Biochemist: The target is a DUF2790 domain-containing protein from Oxalobacteraceae, and the binder is an 82-residue minibinder.

Target sequence: MRRILLTGVLAMAVGGVWASSPEAWQALYNQTAQACLKKSVLKDARIVDGPVVFNNAIVYRIKGIQPQGNGQVSSAYCLHPYPDGSPEVAESTRKR

Starting design: SNGMEYTFFRWQDSDGNVNVLLLVEKDGDYFAVAFEAPPDDPDAARRDFEAILNDPNLSDFQKEVARAAFEEFLEAVEEAKQ

Here is the predicted structure of the unmutated complex.
Amino acid sequence: MRRILLTGVLAMAVGGVWASSPEAWQALYNQTAQACLKKSVLKDARIVDGPVVFNNAIVYRIKGIQPQGNGQVSSAYCLHPYPDGSPEVAESTRKR
Amino acid sequence: SNGMEYTFFRWQDSDGNVNVLLLVEKDGDYFAVAFEAPPDDPDAARRDFEAILNDPNLSDFQKEVARAAFEEFLEAVEEAKQ
């Protein structure tokens, strides 16, 4: 799977001191990934893509088993804001 | 165009900025477009959207995805005014 990122304007996310070391960034990724998995309703869910880092959020792709199906594998996206916020998992699509 | 399926996220970050991210999967690839702007300068996102439309390296499909994301962003800004 390939990713193409198009971003809007970075609002004034002032160059504060973020995770300033590789270890701090890895801890953030681990924490947000685990929160995403916990939020997911898919059985045996695991991260299959990401982290994809946007200015104020991290996105993961999750795969797992539909809990009310015949064992069908499904995927979803999870967006986790940082440094604060709660993750959101979406499987639904919207048509335009 | 009509019938485009997408995954959509909206949030306000700790600085109060409205954020939208839209993801579309097509032909084994996926495309992501994000917009953000302070609540008191929603024109920042419009400038970015116009730059996307004028980028000759982006396909018509990528621009269609960006338009859907920008329309969702405008709706998110309106809801944030409540």

How does the binder sit?

Structural biologist: All structures and binding outcomes here are computed, not measured. The binder lays three strands against the target's sheet. On the first, T7, F9 and W11 cover a patch that includes target Y77 and L79. On the second, L21 touches target F54 and L79, and E25 forms a salt bridge with target R61. The third makes backbone hydrogen bonds with the target's N-terminal strand, while glutamates on the binder's second helix pair with target R96.

Biochemist: What does the binder edit L58V do?

Structural biologist: Predicted binding is about the same. Neither leucine nor the smaller valine makes lasting contact with the target from this loop. The starting design remains the running best.

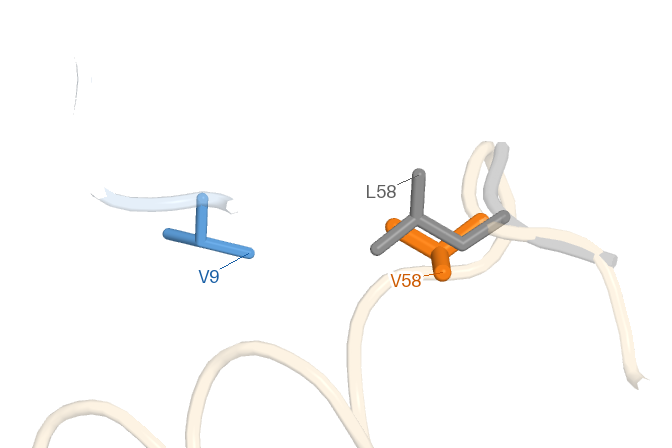
L58V near target V9, with the old binder laid onto the new pose, the old side chain gray, the new one orange and target residues blue. Each close-up shows one of several predicted models, with close polar atoms joined by dashes; some don't hold up in repeat predictions, and the text doesn't count them.

Biochemist: And A34H, on the third strand?

Structural biologist: That variant is expected to be a weaker binder. Alanine rests against target F54, and with histidine the model cannot place the binder reliably. A larger, polar ring probably fits poorly where a methyl group meets phenylalanine.

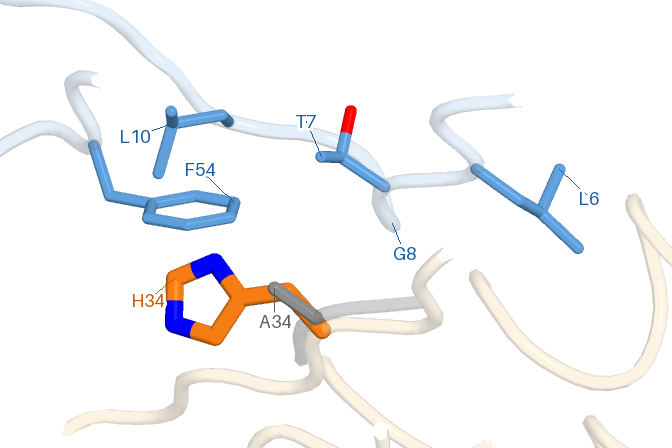
A34H with target L6, T7, G8, L10 and F54.

Biochemist: What about G28L, in a loop?

Structural biologist: The prediction hardly moves. Glycine only grazes target M1, and leucine finds no steady partner. Binder A32 picks up contact with target F54, but the edit is not kept.

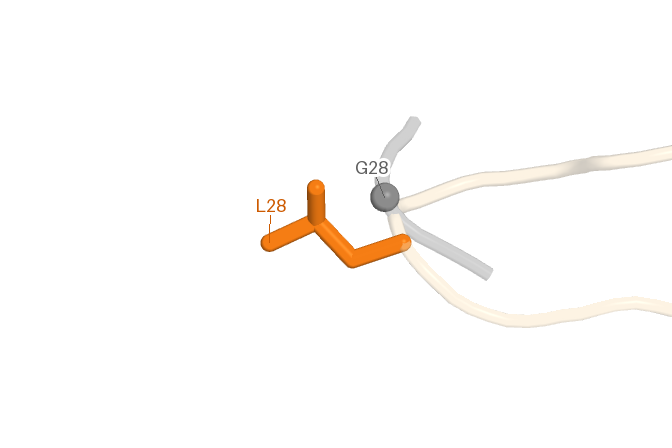
G28L, with no target residue close enough to be drawn.

Biochemist: How does T7L fare on the first strand?

Structural biologist: It gives a predicted loss. Threonine lies against target Y77, whereas the leucine variant has no dependable pose. Leucine is more hydrophobic, but its extra length may be hard to fit beside that ring.

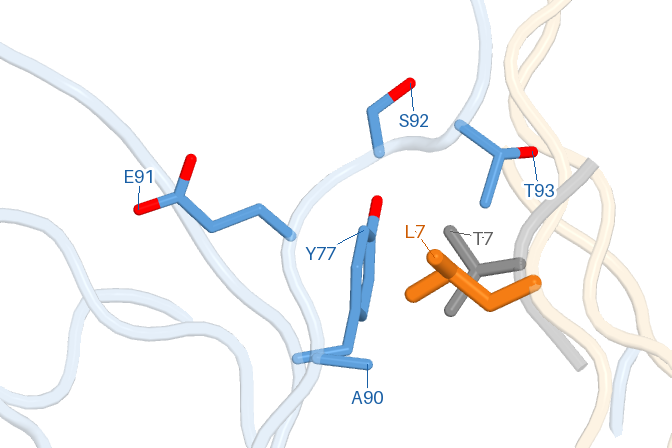
T7L with target Y77 and A90 through T93.

Biochemist: Suppose E25Y and A37W come together, on the second and third strands?

Structural biologist: The variant is less likely to bind, by the model, and its placement is uncertain. Tyrosine removes the charge that pairs with target R61, while tryptophan adds bulk where alanine has no steady contact. Either edit could be responsible.

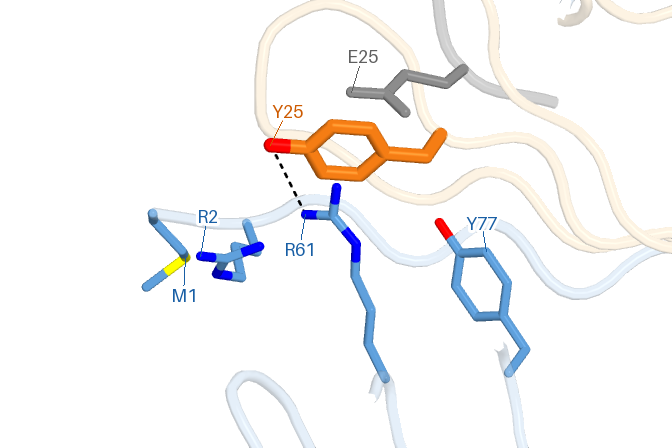
E25Y with target M1, R2, R61 and Y77.

Biochemist: What happens with Y30L, on the third strand?

Structural biologist: This is expected to be a stronger binder, and it becomes the running best. Tyrosine touches target R2 and makes a backbone hydrogen bond with I4. Leucine nestles against target R2, I4 and Y77, and its backbone bonds to target R3 and L5. The more compact side chain may let the paired strands settle together better. Elsewhere, binder E5 and E25 gain salt bridges with target R94 and R2, respectively.

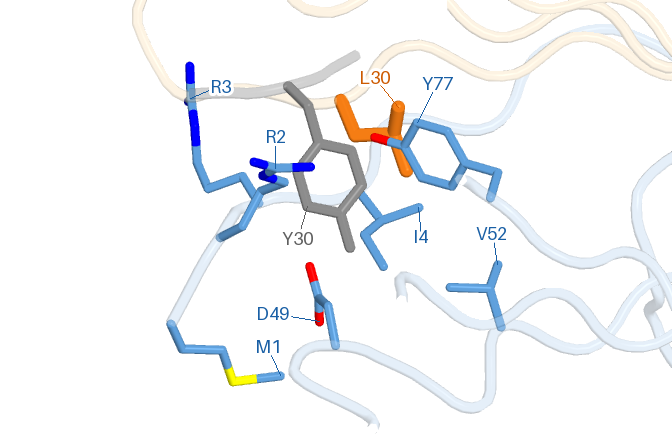
Y30L with target M1 through I4, D49, V52 and Y77.

Biochemist: And next door, F31Y?

Structural biologist: There is no appreciable predicted change, so the running best stays. Both rings lean on target L5, and the added hydroxyl has no evident role. Binder E25 loses its bridge to target R2 at no apparent cost.

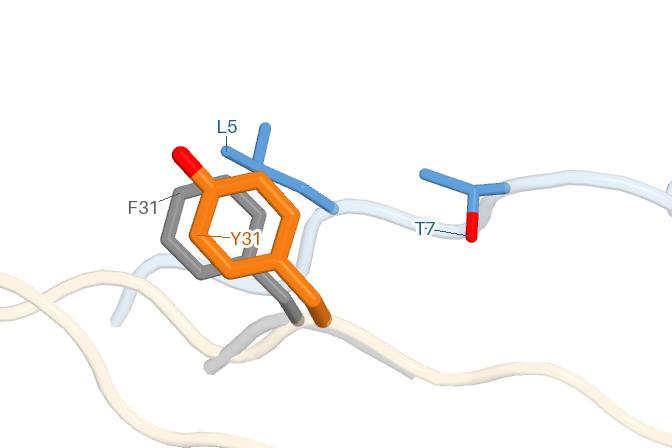
F31Y beside target L5 and T7.

Biochemist: What does N19L do on the second strand?

Structural biologist: It brings a large predicted loss. Asparagine hydrogen-bonds to target N56, and with leucine no reliable pose emerges. The two side chains are similar in size, which suggests that this target loop needs a polar partner.

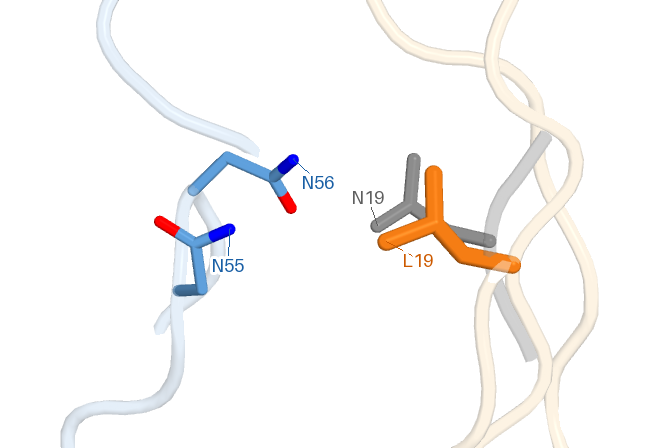
N19L beside target N55 and N56.

Biochemist: Back on the third strand, how about L30A?

Structural biologist: By the model, it is less likely to bind. Leucine's packing against target R2, I4 and Y77 dwindles to a faint touch on Y77, and this position's backbone hydrogen bonds disappear. With tyrosine and alanine both behind leucine, the site seems to suit a medium-sized hydrophobic side chain.

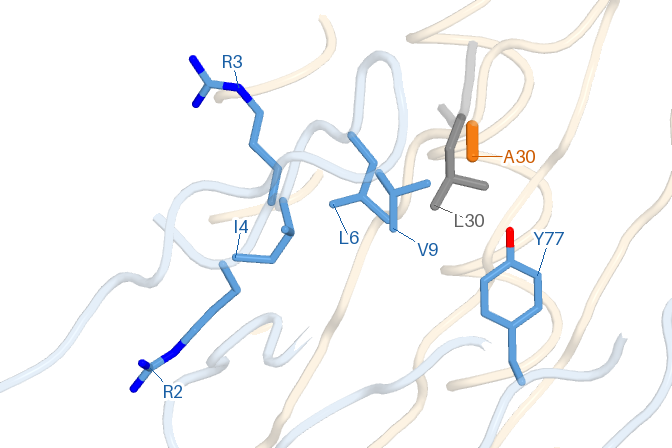
L30A with target R2, R3, I4, L6, V9 and Y77.

Biochemist: What about F9N together with V33E?

Structural biologist: That is expected to be a much weaker binder, with no trustworthy placement. On the first strand, F9 spans target Y77, C78, L79, E88 and A90; on the third, V33 meets target T7. Both edits put polar groups where nonpolar ones pack. Losing the broad phenylalanine contact is a plausible cause, but the effects cannot be separated.

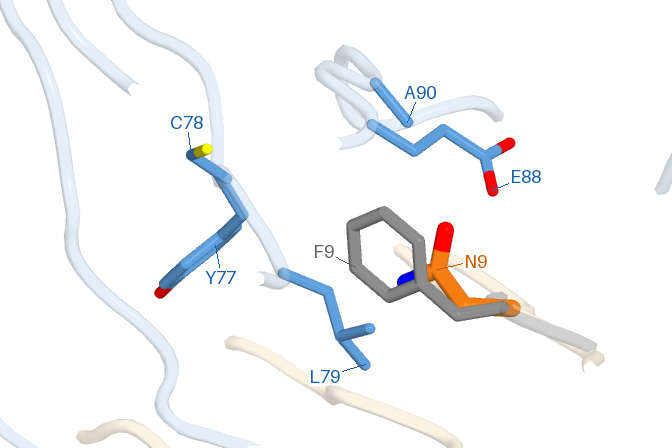
F9N with target Y77, C78, L79, E88 and A90, the variant laid onto the earlier design's pose.

Biochemist: And E25Y paired with D48M, on the first helix?

Structural biologist: The predicted loss is large. In the running best, E25 bridges to target R2 and R61 and hydrogen-bonds to target Y77, while binder D48 rests on target V9. With both carboxylates gone, the model finds no convincing pose. E25Y is common to two losing pairs, which makes it a suspect without isolating it.

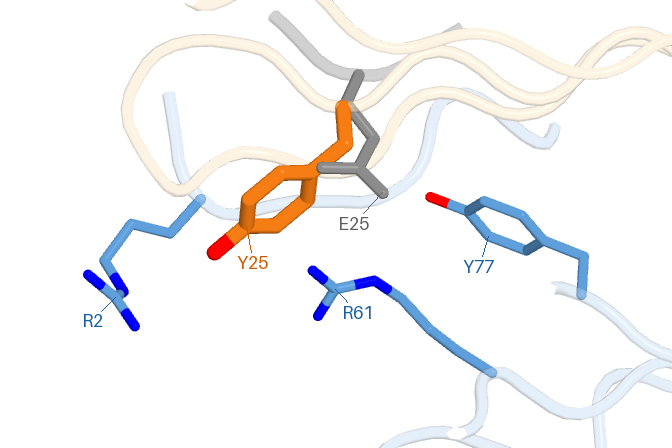
E25Y with target R2, R61 and Y77.

Biochemist: How does L21V do, on the second strand?

Structural biologist: It gives a predicted gain and joins Y30L in the running best. Valine touches target F54 and L79 just as leucine does, so those contacts do not explain the difference. Valine generally favors strands, and its smaller size may let the sheets fit more comfortably. Other contacts reshuffle: binder L30 adds a backbone hydrogen bond with target R2, while binder E25 loses its bridge to that arginine.

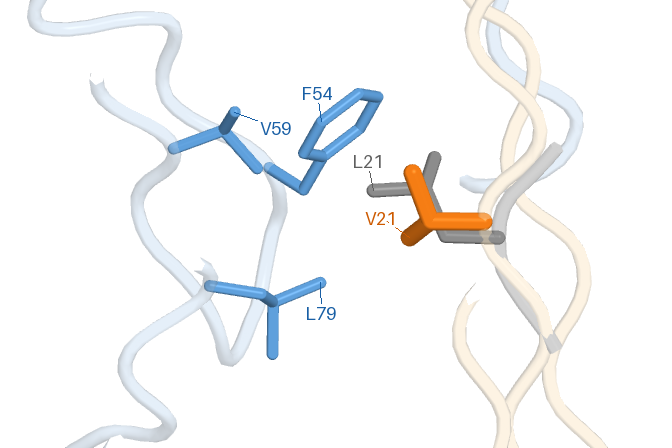
L21V with target F54, V59 and L79.

Biochemist: What comes of A32I, on the third strand?

Structural biologist: The model makes it far less likely to bind. Alanine touches target F54 while its backbone bonds to target I4 and L6. Isoleucine reaches target V52 as well as F54, but those hydrogen bonds are lost. Its bulk probably pries the paired strands apart.

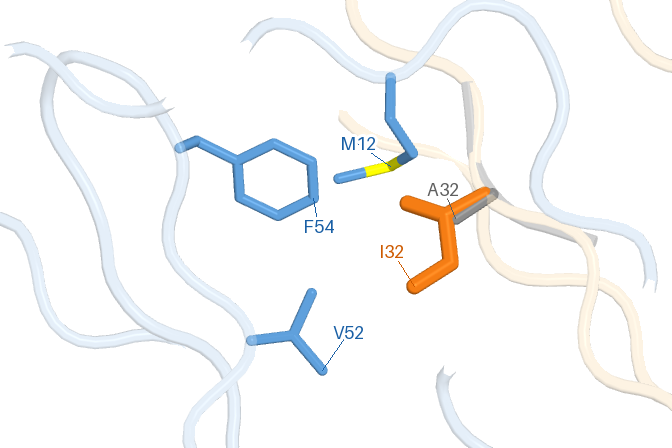
A32I with target M12, V52 and F54, the old binder laid onto the new pose.

Biochemist: And E25R?

Structural biologist: A much weaker binder is expected. Glutamate pairs with target R61 and hydrogen-bonds to target Y77. Arginine instead pairs with target E88, in a different pose. Repulsion from the target's arginine likely disfavors the original arrangement, and the new salt bridge does not appear to compensate.

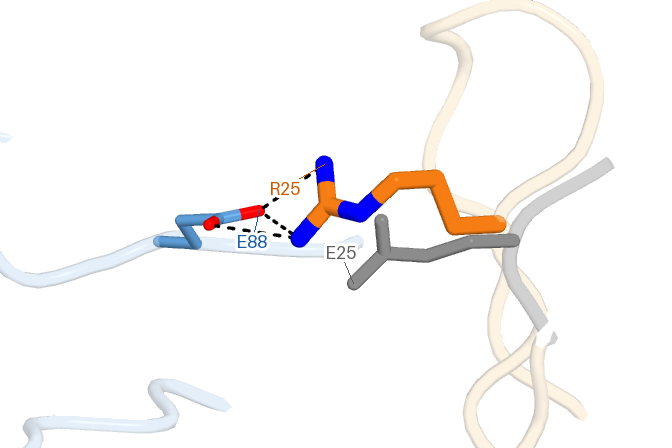
E25R with target E88, the old binder laid onto the new pose.

Biochemist: What about F31V with Q62L, on the second helix?

Structural biologist: Together they produce a large predicted loss. In the running best, F31 lies against target I4, and Q62 just brushes target I4 and L6. Neither replacement holds a steady contact. Valine may be too short to stand in for the ring, though Q62L could also contribute.

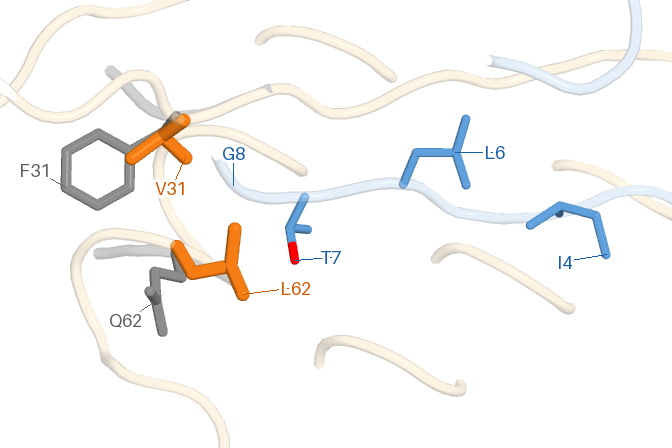
Q62L and F31V with target I4, L6, T7 and G8.

Biochemist: How does W11V fare, on the first strand?

Structural biologist: It is much less likely to bind, according to the model. Tryptophan covers target A57, L79 and P81, and the valine variant cannot be placed with confidence. A small side chain presumably leaves much of that hydrophobic patch uncovered.

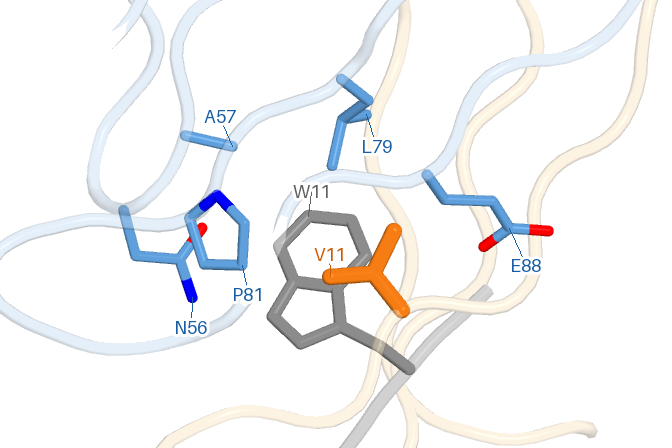
W11V with target N56, A57, L79, P81 and E88.

Biochemist: And F8E, on the first strand, combined with F31Y?

Structural biologist: This is expected to be a much stronger binder, and both edits enter the running best. F8 has no steady target contact, whereas glutamate forms a salt bridge with target R94. The ring at binder position 31 moves from target I4 to L5. The pose shifts too, with binder M4's backbone bonding to target R96 instead of K95. Since F31Y alone changes little in an earlier design, the new charge pair is the likelier cause, but F8E is not tested alone.

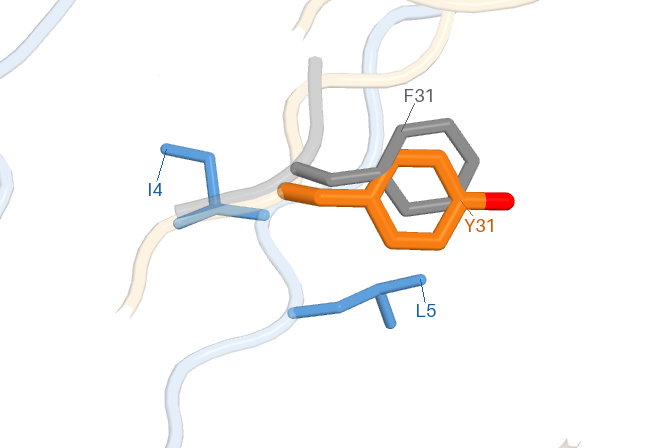
F31Y beside target I4 and L5.

Biochemist: What does A68D do, on the second helix?

Structural biologist: The result is a predicted loss. Alanine sits against target R96, but aspartate makes no lasting contact despite its complementary charge. Binder M4's backbone bond also slips back from target R96 to K95. With binder E71 and E72 close by, another acid may be less useful than a small packing surface.

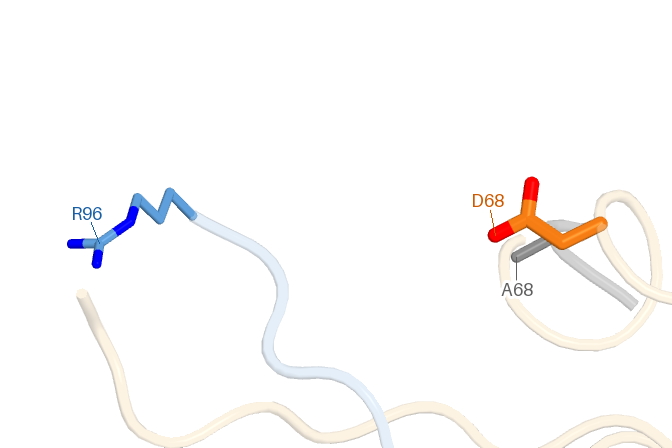
A68D with target R96.

Biochemist: And Y6D, on the first strand?

Structural biologist: That variant is expected to be a far weaker binder. Tyrosine lies along target R94, K95 and R96, with a backbone hydrogen bond to R94. Aspartate gives up that packing, and the backbone bonds to target T93 instead. Arginine and lysine have long nonpolar stems, which a ring can probably cover better than a short acid can.

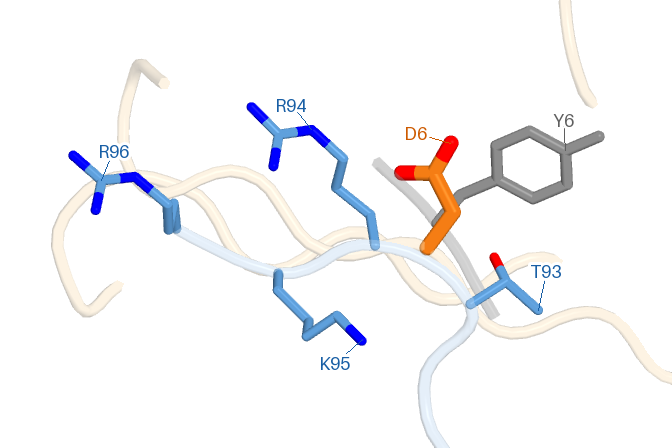
Y6D with target T93, R94, K95 and R96.

Biochemist: Which design comes out best overall?

Structural biologist: The one carrying F8E, L21V, Y30L and F31Y. It is expected to be a much stronger binder than the start, and its interface is predicted with confidence.

Final design: SNGMEYTEFRWQDSDGNVNVVLLVEKDGDLYAVAFEAPPDDPDAARRDFEAILNDPNLSDFQKEVARAAFEEFLEAVEEAKQ

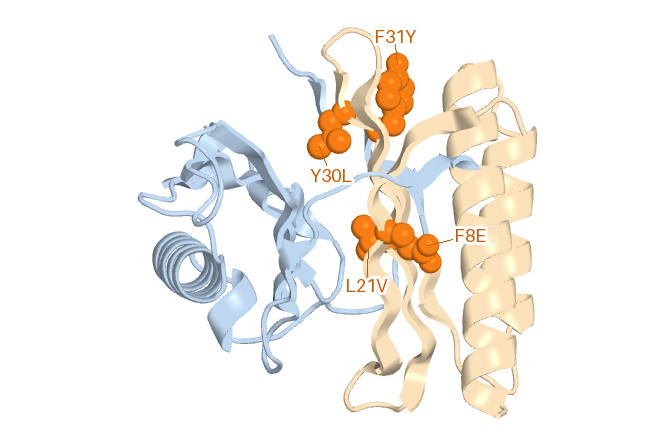
The whole final complex, with the target pale blue, the binder pale orange and the side chains that differ from the start as orange spheres.

Biochemist: So what does this target want from a binder?

Structural biologist: The predictions favor a closely fitted hydrophobic face over target F54, Y77 and L79. On the binder, that means a large aromatic at 11 and probably 9, valine over leucine at 21, threonine over leucine at 7, and leucine at 30. Small alanines suit 32 and 34, on the strand that pairs with the target's N-terminal strand, and either phenylalanine or tyrosine serves at 31.

Around that face, they favor specific partners: binder N19 for target N56, E25 for target R61, and probably E8 for target R94, with binder Y6 and A68 packed against the target's basic C-terminal end. They disfavor adding bulk at binder positions 32 and 34, shrinking 11 or 30 to a small side chain, removing the polar group at 19 and reversing the charge at 25. They also disfavor trading the packing at 6 or 68 for aspartate, even beside positively charged target residues.